The target is a PEP-CTERM sorting domain-containing protein from Verrucomicrobiaceae.

Target sequence: MKLLSTFAFAALTGAASAATIFSPGDPIAGGQLNGGTFNLGAEGCCDSPVNQWPGAEAPGDMINGIIGGGGEKYLNFAKTNTGIVVTPTAGGGLPSVVTSMELWVANDANERDPASYQLFGSNAAINLGADIALSDFTLISEGGLALPLDRDNTNDATGFSQVVSIDNSNAYSSYMLVFPTIRNEGATNSMQLSEVQLEGTFVPEPSTTLVALLGLLPLLRRRRG

Starting binder: QIFTARELKLMKKFTESFLKKQRYKNADSGSGSIDSLDDLNDAQWEDFKKKYKDFYERYIERQ

Folding the sequences together gives this model.
Amino acid sequence: MKLLSTFAFAALTGAASAATIFSPGDPIAGGQLNGGTFNLGAEGCCDSPVNQWPGAEAPGDMINGIIGGGGEKYLNFAKTNTGIVVTPTAGGGLPSVVTSMELWVANDANERDPASYQLFGSNAAINLGADIALSDFTLISEGGLALPLDRDNTNDATGFSQVVSIDNSNAYSSYMLVFPTIRNEGATNSMQLSEVQLEGTFVPEPSTTLVALLGLLPLLRRRRG
Amino acid sequence: QIFTARELKLMKKFTESFLKKQRYKNADSGSGSIDSLDDLNDAQWEDFKKKYKDFYERYIERQ
Repeated sequence: MKLLSTFAFAALTGAASAATIFSPGDPIAGGQLNGGTFNLGAEGCCDSPVNQWPGAEAPGDMINGIIGGGGEKYLNFAKTNTGIVVTPTAGGGLPSVVTSMELWVANDANERDPASYQLFGSNAAINLGADIALSDFTLISEGGLALPLDRDNTNDATGFSQVVSIDNSNAYSSYMLVFPTIRNEGATNSMQLSEVQLEGTFVPEPSTTLVALLGLLPLLRRRRG
Repeated sequence: QIFTARELKLMKKFTESFLKKQRYKNADSGSGSIDSLDDLNDAQWEDFKKKYKDFYERYIERQ
């Protein structure tokens, strides 16, 4: 019967493509997980270990959509158990089911690369302006990392990332990402990472967006010829 | 071309982040301030175009 084959094909085409969960400018806090509390850090340089970052290398620089090159990174002088908490705005702010994570290395000093991760999710209302209780979060995934050793000085993200598959079926409104360890703690004063992205699906799925890339570029460039 | 309010906000946030990076680089080299895309030199503009294309594909087309 051809009708059954058509139904199976339609079911397969009904599977949503993975959507990008973090967006530039999403609400974010940076800090360090100390036991059951994610303590917010602040701008400051360069005492180590201290939960602080240079102003040019703040937590938002790890989710801003700019990958590679100097200063395109989040750096935290606490070295261990550093991370971020994000309340994504994509999908109209609906919860998302994360199924993969991609991490891009920074421009220098590979000894600062995260060597492990813990990803947590929450549907509680999270105050990103104060220290955050881990008890509001659920562990989604944790493991080791094998980030590329080569540094991205070419402004080309190809070959400078690791993709982590995440076995998860639950939806969350906020995410906490912690890096418990770095590649060589004794050889450096910080943790750093150029970019992290989560991919998955929103509940319910977002609407299709209209786009025209090439038509916008001339309007953005106003250089005198 | 018609963009939603959200898409325009993301484009603005991306551009502001890129300009902040160029200001950081200029402070290290003693170059002048960069407050808009018009202030980019040719190399910075080519870099912006590459990064903007990647941003657009990931955050505008995929949303």

Every structure and outcome here is a model's prediction, plausible but never measured.

In the binder's first helix, Lys9 has no steady target contact, and Lys21 forms a salt bridge with the target's Glu72. Do K9Y and K21H hurt predicted binding?

Result: No, they help, and this becomes the working design. Tyr9 hydrogen-bonds to the target's Gly25 backbone, and His21 rests against its Gly71 and Glu72. Binder Lys20 gains a salt bridge to target Asp61, while binder Gln63 loses a hydrogen bond. Rings may suit these glycine-rich loops, where backbone is exposed, though neither edit can be credited alone.

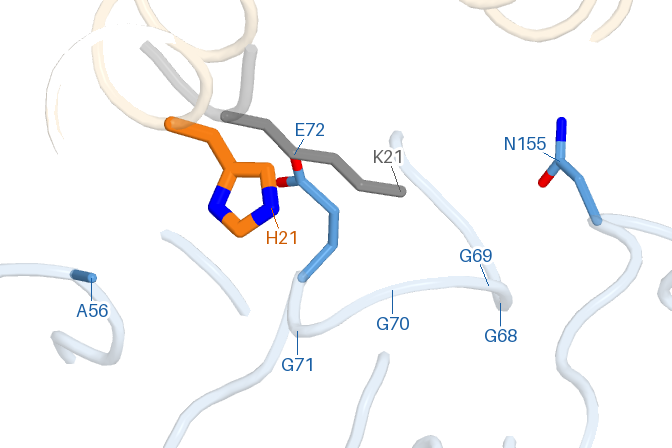
K21H near the target's Gly71 and Glu72, with the old side chain gray, the new one orange and target residues blue. The close-ups each come from a single predicted structure, whose polar contacts are dashed; a bond that most other predictions lack is treated as absent in the text.

Binder Phe18 grazes the target's Ile66, Lys51 leans on it, and Tyr24 lies against the target's Gly55 and Ala56. Is predicted binding worse or better with F18H, Y24E and K51Q?

Result: Much worse, with no reliable bound arrangement. More polar side chains may cover these largely nonpolar spots poorly.

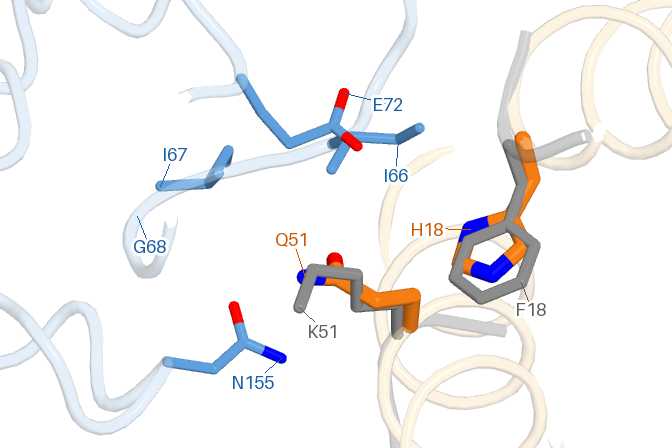
K51Q and F18H near target Ile66 and Asn155, overlaid on the earlier pose.

Binder Tyr9 bonds to target Gly25, Tyr24 covers target Gly55 and Ala56, and Arg62, in the second helix, bonds to target Thr20 and pairs with Glu199. Up, down or flat: predicted binding after Y9E, Y24Q and R62Q?

Result: Down. Glu9 makes no steady contact, Gln24 keeps only Ala56, and Gln62 holds Thr20 without the salt bridge. Binder Lys51 gains a bond to the target's Gly68 backbone, apparently too little to compensate.

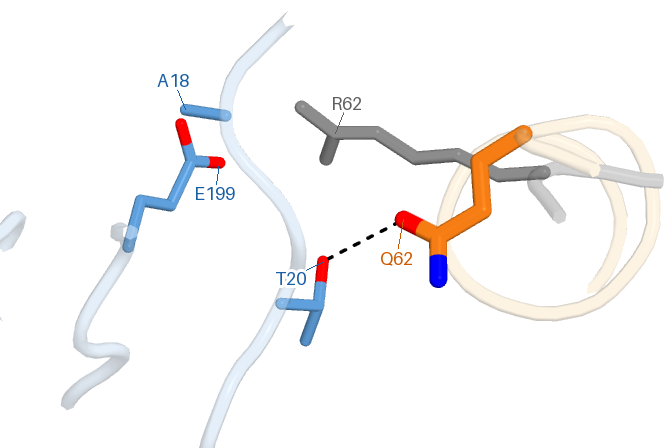
R62Q beside target Ala18, Thr20 and Glu199.

Do F18Y and R62L harm modelled binding, given that binder Phe18 brushes target Ile66 and Arg62 engages target Thr20 and Glu199?

Result: No, they are essentially neutral and are not kept. Tyr18 sits more fully against Ile66, while Leu62 has no steady contact. Either the salt bridge is dispensable or the added packing offsets its loss.

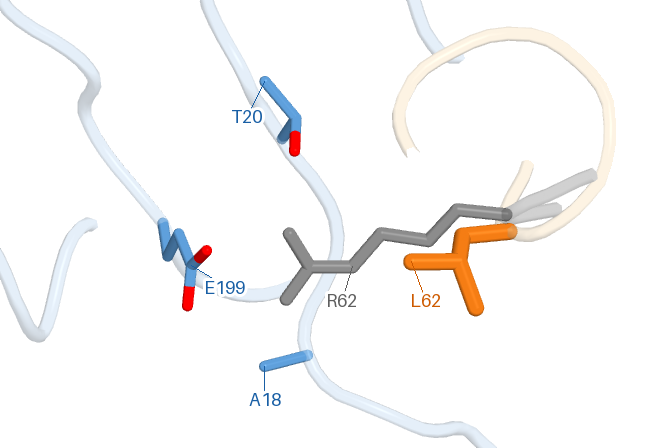
R62L beside target Ala18, Thr20 and Glu199.

In the first helix, binder Arg6 hydrogen-bonds to the target's Ser23 and Thr89, and Ser17 nestles against its Asn64. Do R6E and S17K make predicted binding worse or better?

Result: Far worse, and the binder finds no convincing placement. Glutamate cannot donate hydrogen bonds as arginine does, and lysine may be too long for the serine's space.

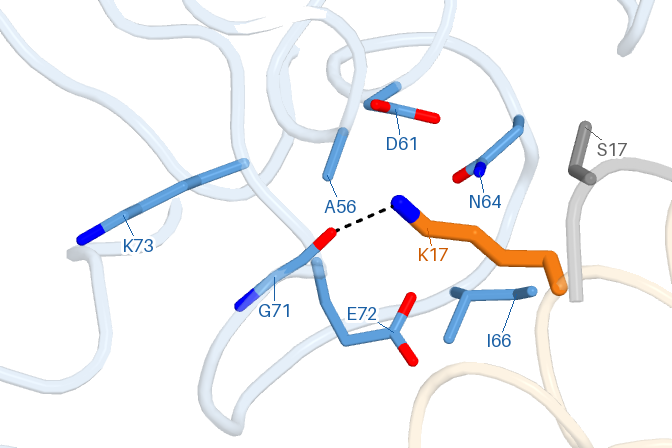
S17K near target Asp61, Asn64 and Ile66.

Binder Tyr9 reaches target Gly25, Tyr24 rests on target Gly55 and Ala56, and Arg62 holds target Thr20 and Glu199. Up, down or flat: computed binding after Y9N, Y24I and R62V?

Result: Down. Asn9 loses the contact, Ile24 meets only Ala56, and Val62 merely skims the target's Ala18. These shorter side chains probably fall short of the old partners.

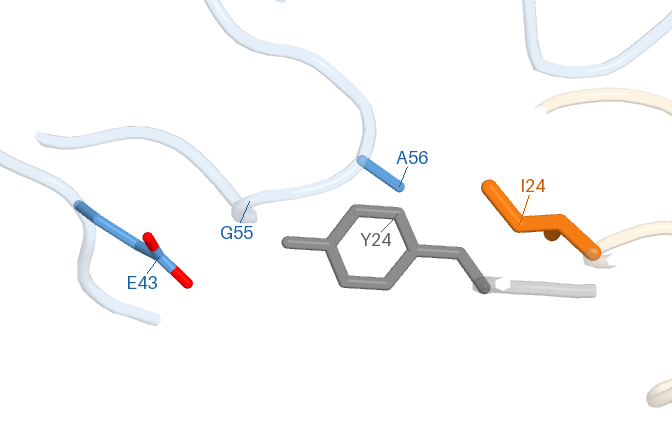
Y24I near target Gly55 and Ala56.

Binder Arg6 bonds to target Ser23 and Thr89, and Arg62 to target Thr20 and Glu199. Would R6E with R62Q be expected to hurt binding?

Result: Yes, it suffers. Glu6 has no lasting contact, and Gln62 only brushes target Ala18 and Thr20. New contacts, from binder Tyr24 to target Gly55 and binder Lys50 to target Asn155, do not make up for this. Since R6E still permits a bound pose here, S17K may have deepened the earlier drop.

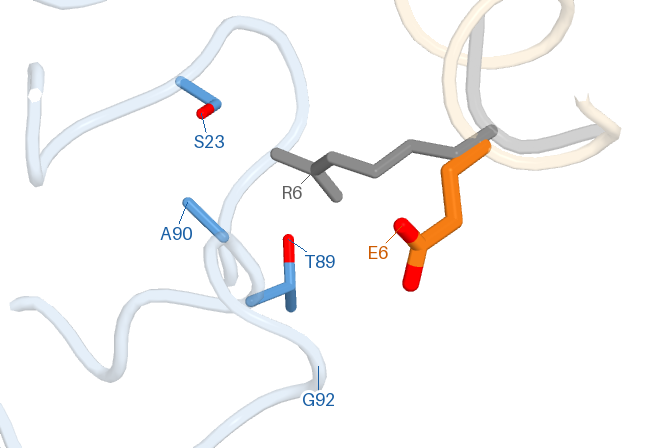
R6E near target Ser23, Thr89 and Ala90.

Besides its hydrogen bonds, binder Arg6 lies along target Thr89 and Ala90, while Tyr24 covers target Gly55 and Ala56. Is modelled binding worse or better with R6L and Y24T?

Result: Much worse, with no dependable pose. Leucine's side chain cannot hydrogen-bond and threonine lacks a broad ring, so both ends of the first helix may lose their grip.

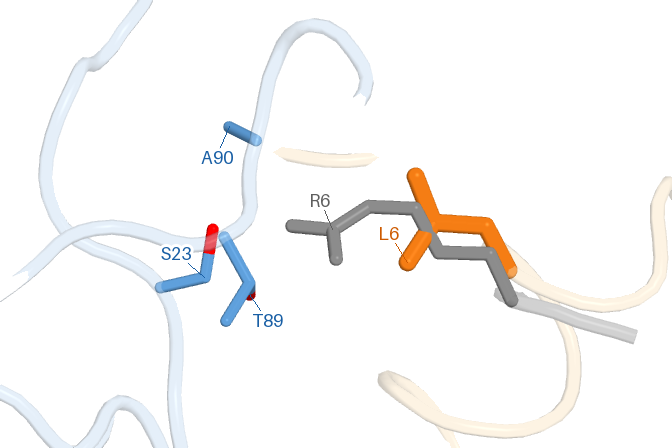
R6L near target Ser23, Thr89 and Ala90.

Binder Lys51 leans on target Ile66, and Arg62 engages target Thr20 and Glu199. Up, down or flat: predicted binding after K51Q and R62L?

Result: Down. Gln51 leaves Ile66 to hydrogen-bond with the target's Ile67 backbone and Asn155, and Leu62 again has no steady partner. R62L was tolerated alongside F18Y, which suggests that covering Ile66 is worth more than these new hydrogen bonds.

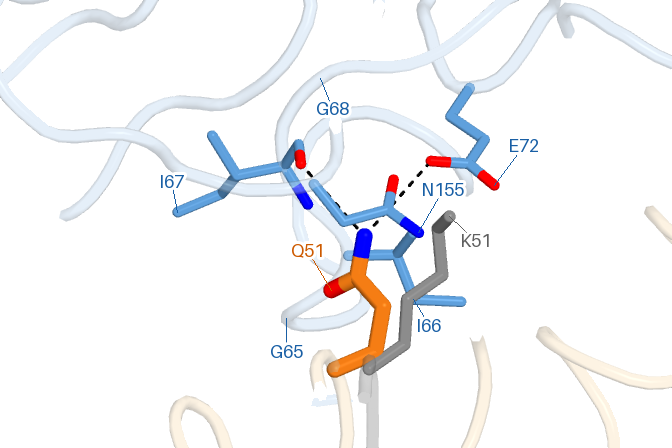
K51Q near target Ile66, Ile67 and Asn155.

Ser31 and Ile34, in the binder's connecting loop, make no steady target contact, and Asp54 in its second helix grazes target Gly65 and Ile67. Do S31L, I34V and D54G hurt computed binding?

Result: No, they improve it, and all three join the working design. None of the new residues holds onto the target, so contacts do not explain the gain. Removing a charge beside Ile67 might help, as might a change in the loop.

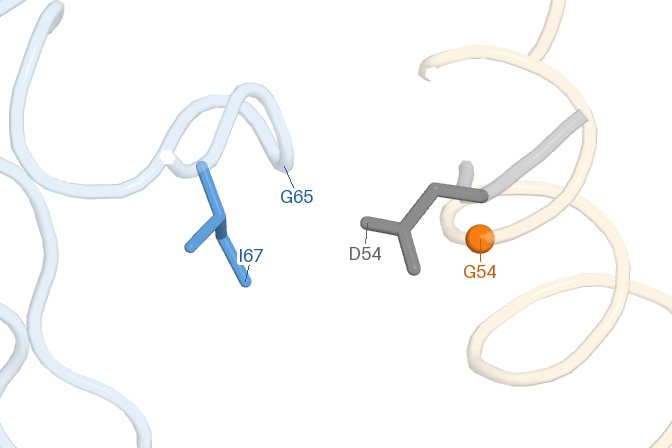
D54G near target Gly65 and Ile67.

Binder Phe3, near the chain's start, has no steady target contact, and Arg62 pairs with target Glu199. Is predicted binding worse or better with F3Y and R62K?

Result: Far worse, and the model cannot place the binder reliably. Both edits are chemically mild, and the known contacts do not account for so large a drop.

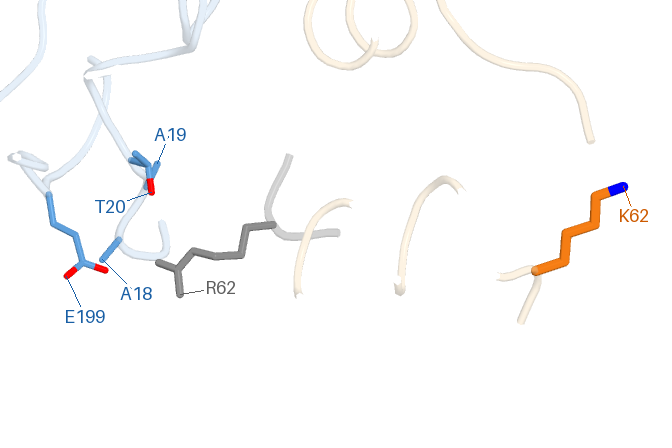
R62K near target Thr20 and Glu199, overlaid on the earlier pose.

Binder Leu10 skims target Ser23 and Pro24, Tyr24 covers target Gly55 and Ala56, and Arg62 pairs with target Glu199. Up, down or flat: modelled binding after L10F, Y24H and R62H?

Result: Sharply down. Phe10 presses on Ser23 and Pro24, His24 keeps the tyrosine's partners, and His62 loses the salt bridge. Binder Lys25 gains a bond to target Gly70, but binder Arg6 loses its bonds to target Ser23 and Thr89. The bulkier Phe10, one helical turn away, may be displacing it.

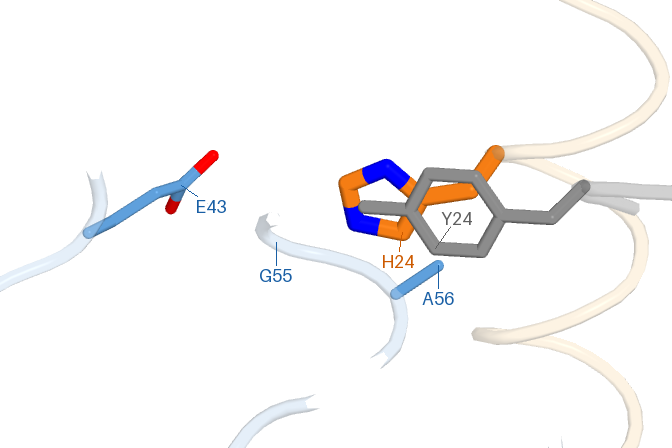
Y24H near target Gly55 and Ala56.

Trp45, in the binder's second helix, has no steady target contact, while Arg62 pairs with target Glu199. Are W45L and R62K predicted to hurt binding?

Result: Yes, badly, leaving no trustworthy pose. The tryptophan may support the binder's own fold, although its edit cannot be separated from R62K here.

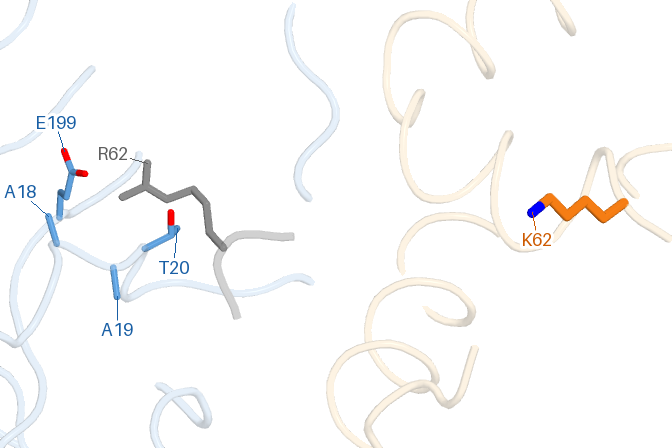
R62K near target Thr20 and Glu199, overlaid on the earlier pose.

Binder Arg6 bonds to target Ser23 and Thr89, Asp47 bonds to target Asn155, and Lys51 rests on target Ile66. Is computed binding worse or better with R6K, D47N and K51I?

Result: Much worse. Ile51 still meets Ile66, but Lys6 only brushes target Ala90 and Gly91, and Asn47 only brushes Asn155. Binder His21 gains a bond to target Gly69. The lost hydrogen bonds are the likely cost, suggesting that position 6 needs arginine's forked tip as well as its charge.

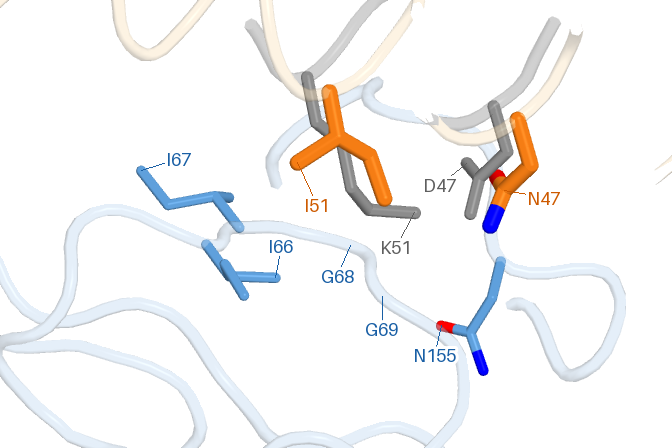
K51I and D47N near target Ile66 and Asn155.

Binder Tyr9 bonds to target Gly25, Arg58 leans on target Thr20, and Tyr59 contacts target Thr20, Pro24 and Gly65 while hydrogen-bonding to Gln197. Up, down or flat: predicted binding after Y9F, R58L and Y59A?

Result: Far down, with no credible bound arrangement. Phenylalanine lacks tyrosine's hydrogen-bonding hydroxyl, and alanine removes a well-connected ring. Y59A is the natural suspect, but it is not tested alone.

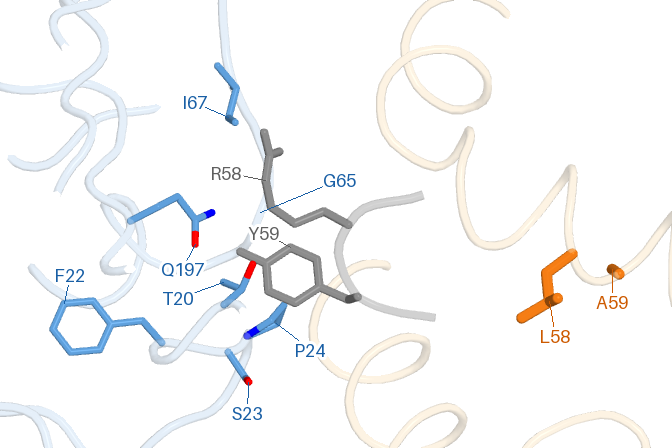
Y59A and R58L near target Thr20, Pro24 and Gln197, overlaid on the earlier pose.

Binder Tyr52, in the second helix, has no steady target contact, and Arg62 pairs with target Glu199. Do Y52F and R62K weaken modelled binding?

Result: No, it is about the same, and the working design stays as it is. Phe52 also makes no steady contact, Lys62 keeps the salt bridge, and binder Arg58 gains contacts with target Gly65 and Ile67. Lysine can apparently serve here, which points to F3Y and W45L in the earlier drops, perhaps through the binder's fold.

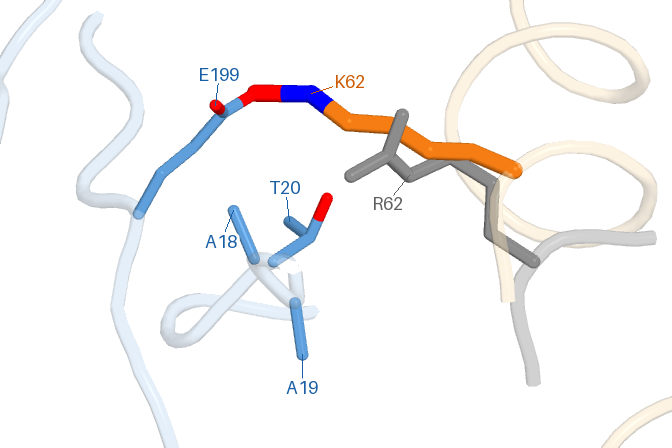
R62K near target Thr20 and Glu199.

The best design carries K9Y, K21H, S31L, I34V and D54G, and is predicted to bind far better than the start, with a confidently modelled interface.

Final binder: QIFTARELYLMKKFTESFLKHQRYKNADSGLGSVDSLDDLNDAQWEDFKKKYKGFYERYIERQ

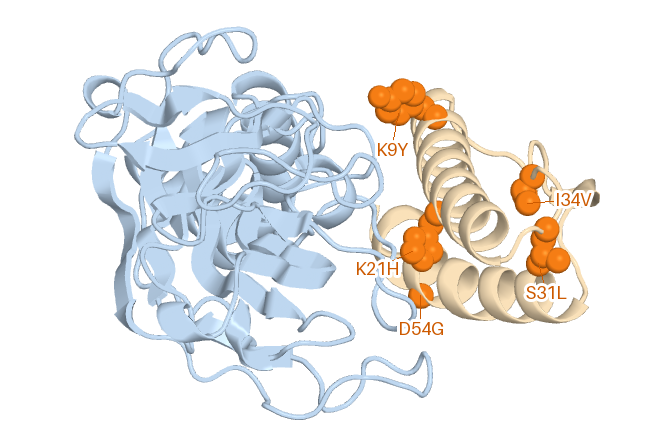
The final complex, with the target pale blue, the binder pale orange and the changed side chains as orange spheres.

What does this target want from a binder? The predictions favor rings laid over its glycine-rich loops, held by well-placed hydrogen bonds, though every edit was tested in combination. On the binder's first helix, they favor Arg6 for target Ser23 and Thr89, Tyr9 for Gly25, His21 for Gly70 through Glu72, and Tyr24 for Gly55 and Ala56. Binder Phe14 and an aromatic residue at 18 cover target Ile66, a small Ser17 fits against Asn64, and Lys20 pairs with Asp61.

On the second helix, they favor Asp47 for target Asn155, Lys51 against Ile66, and Tyr59 between Pro24 and Gln197. Arginine or lysine at binder position 62 pairs with target Glu199, although one variant does as well without that charge.

The predictions argue against replacing binder Arg6, shrinking Tyr9, Tyr24 or Tyr59, adding bulk at 10 or 17, and trading cover of target Ile66 for polar contacts. They also suggest leaving binder Phe3 and Trp45 alone, even though neither holds the target.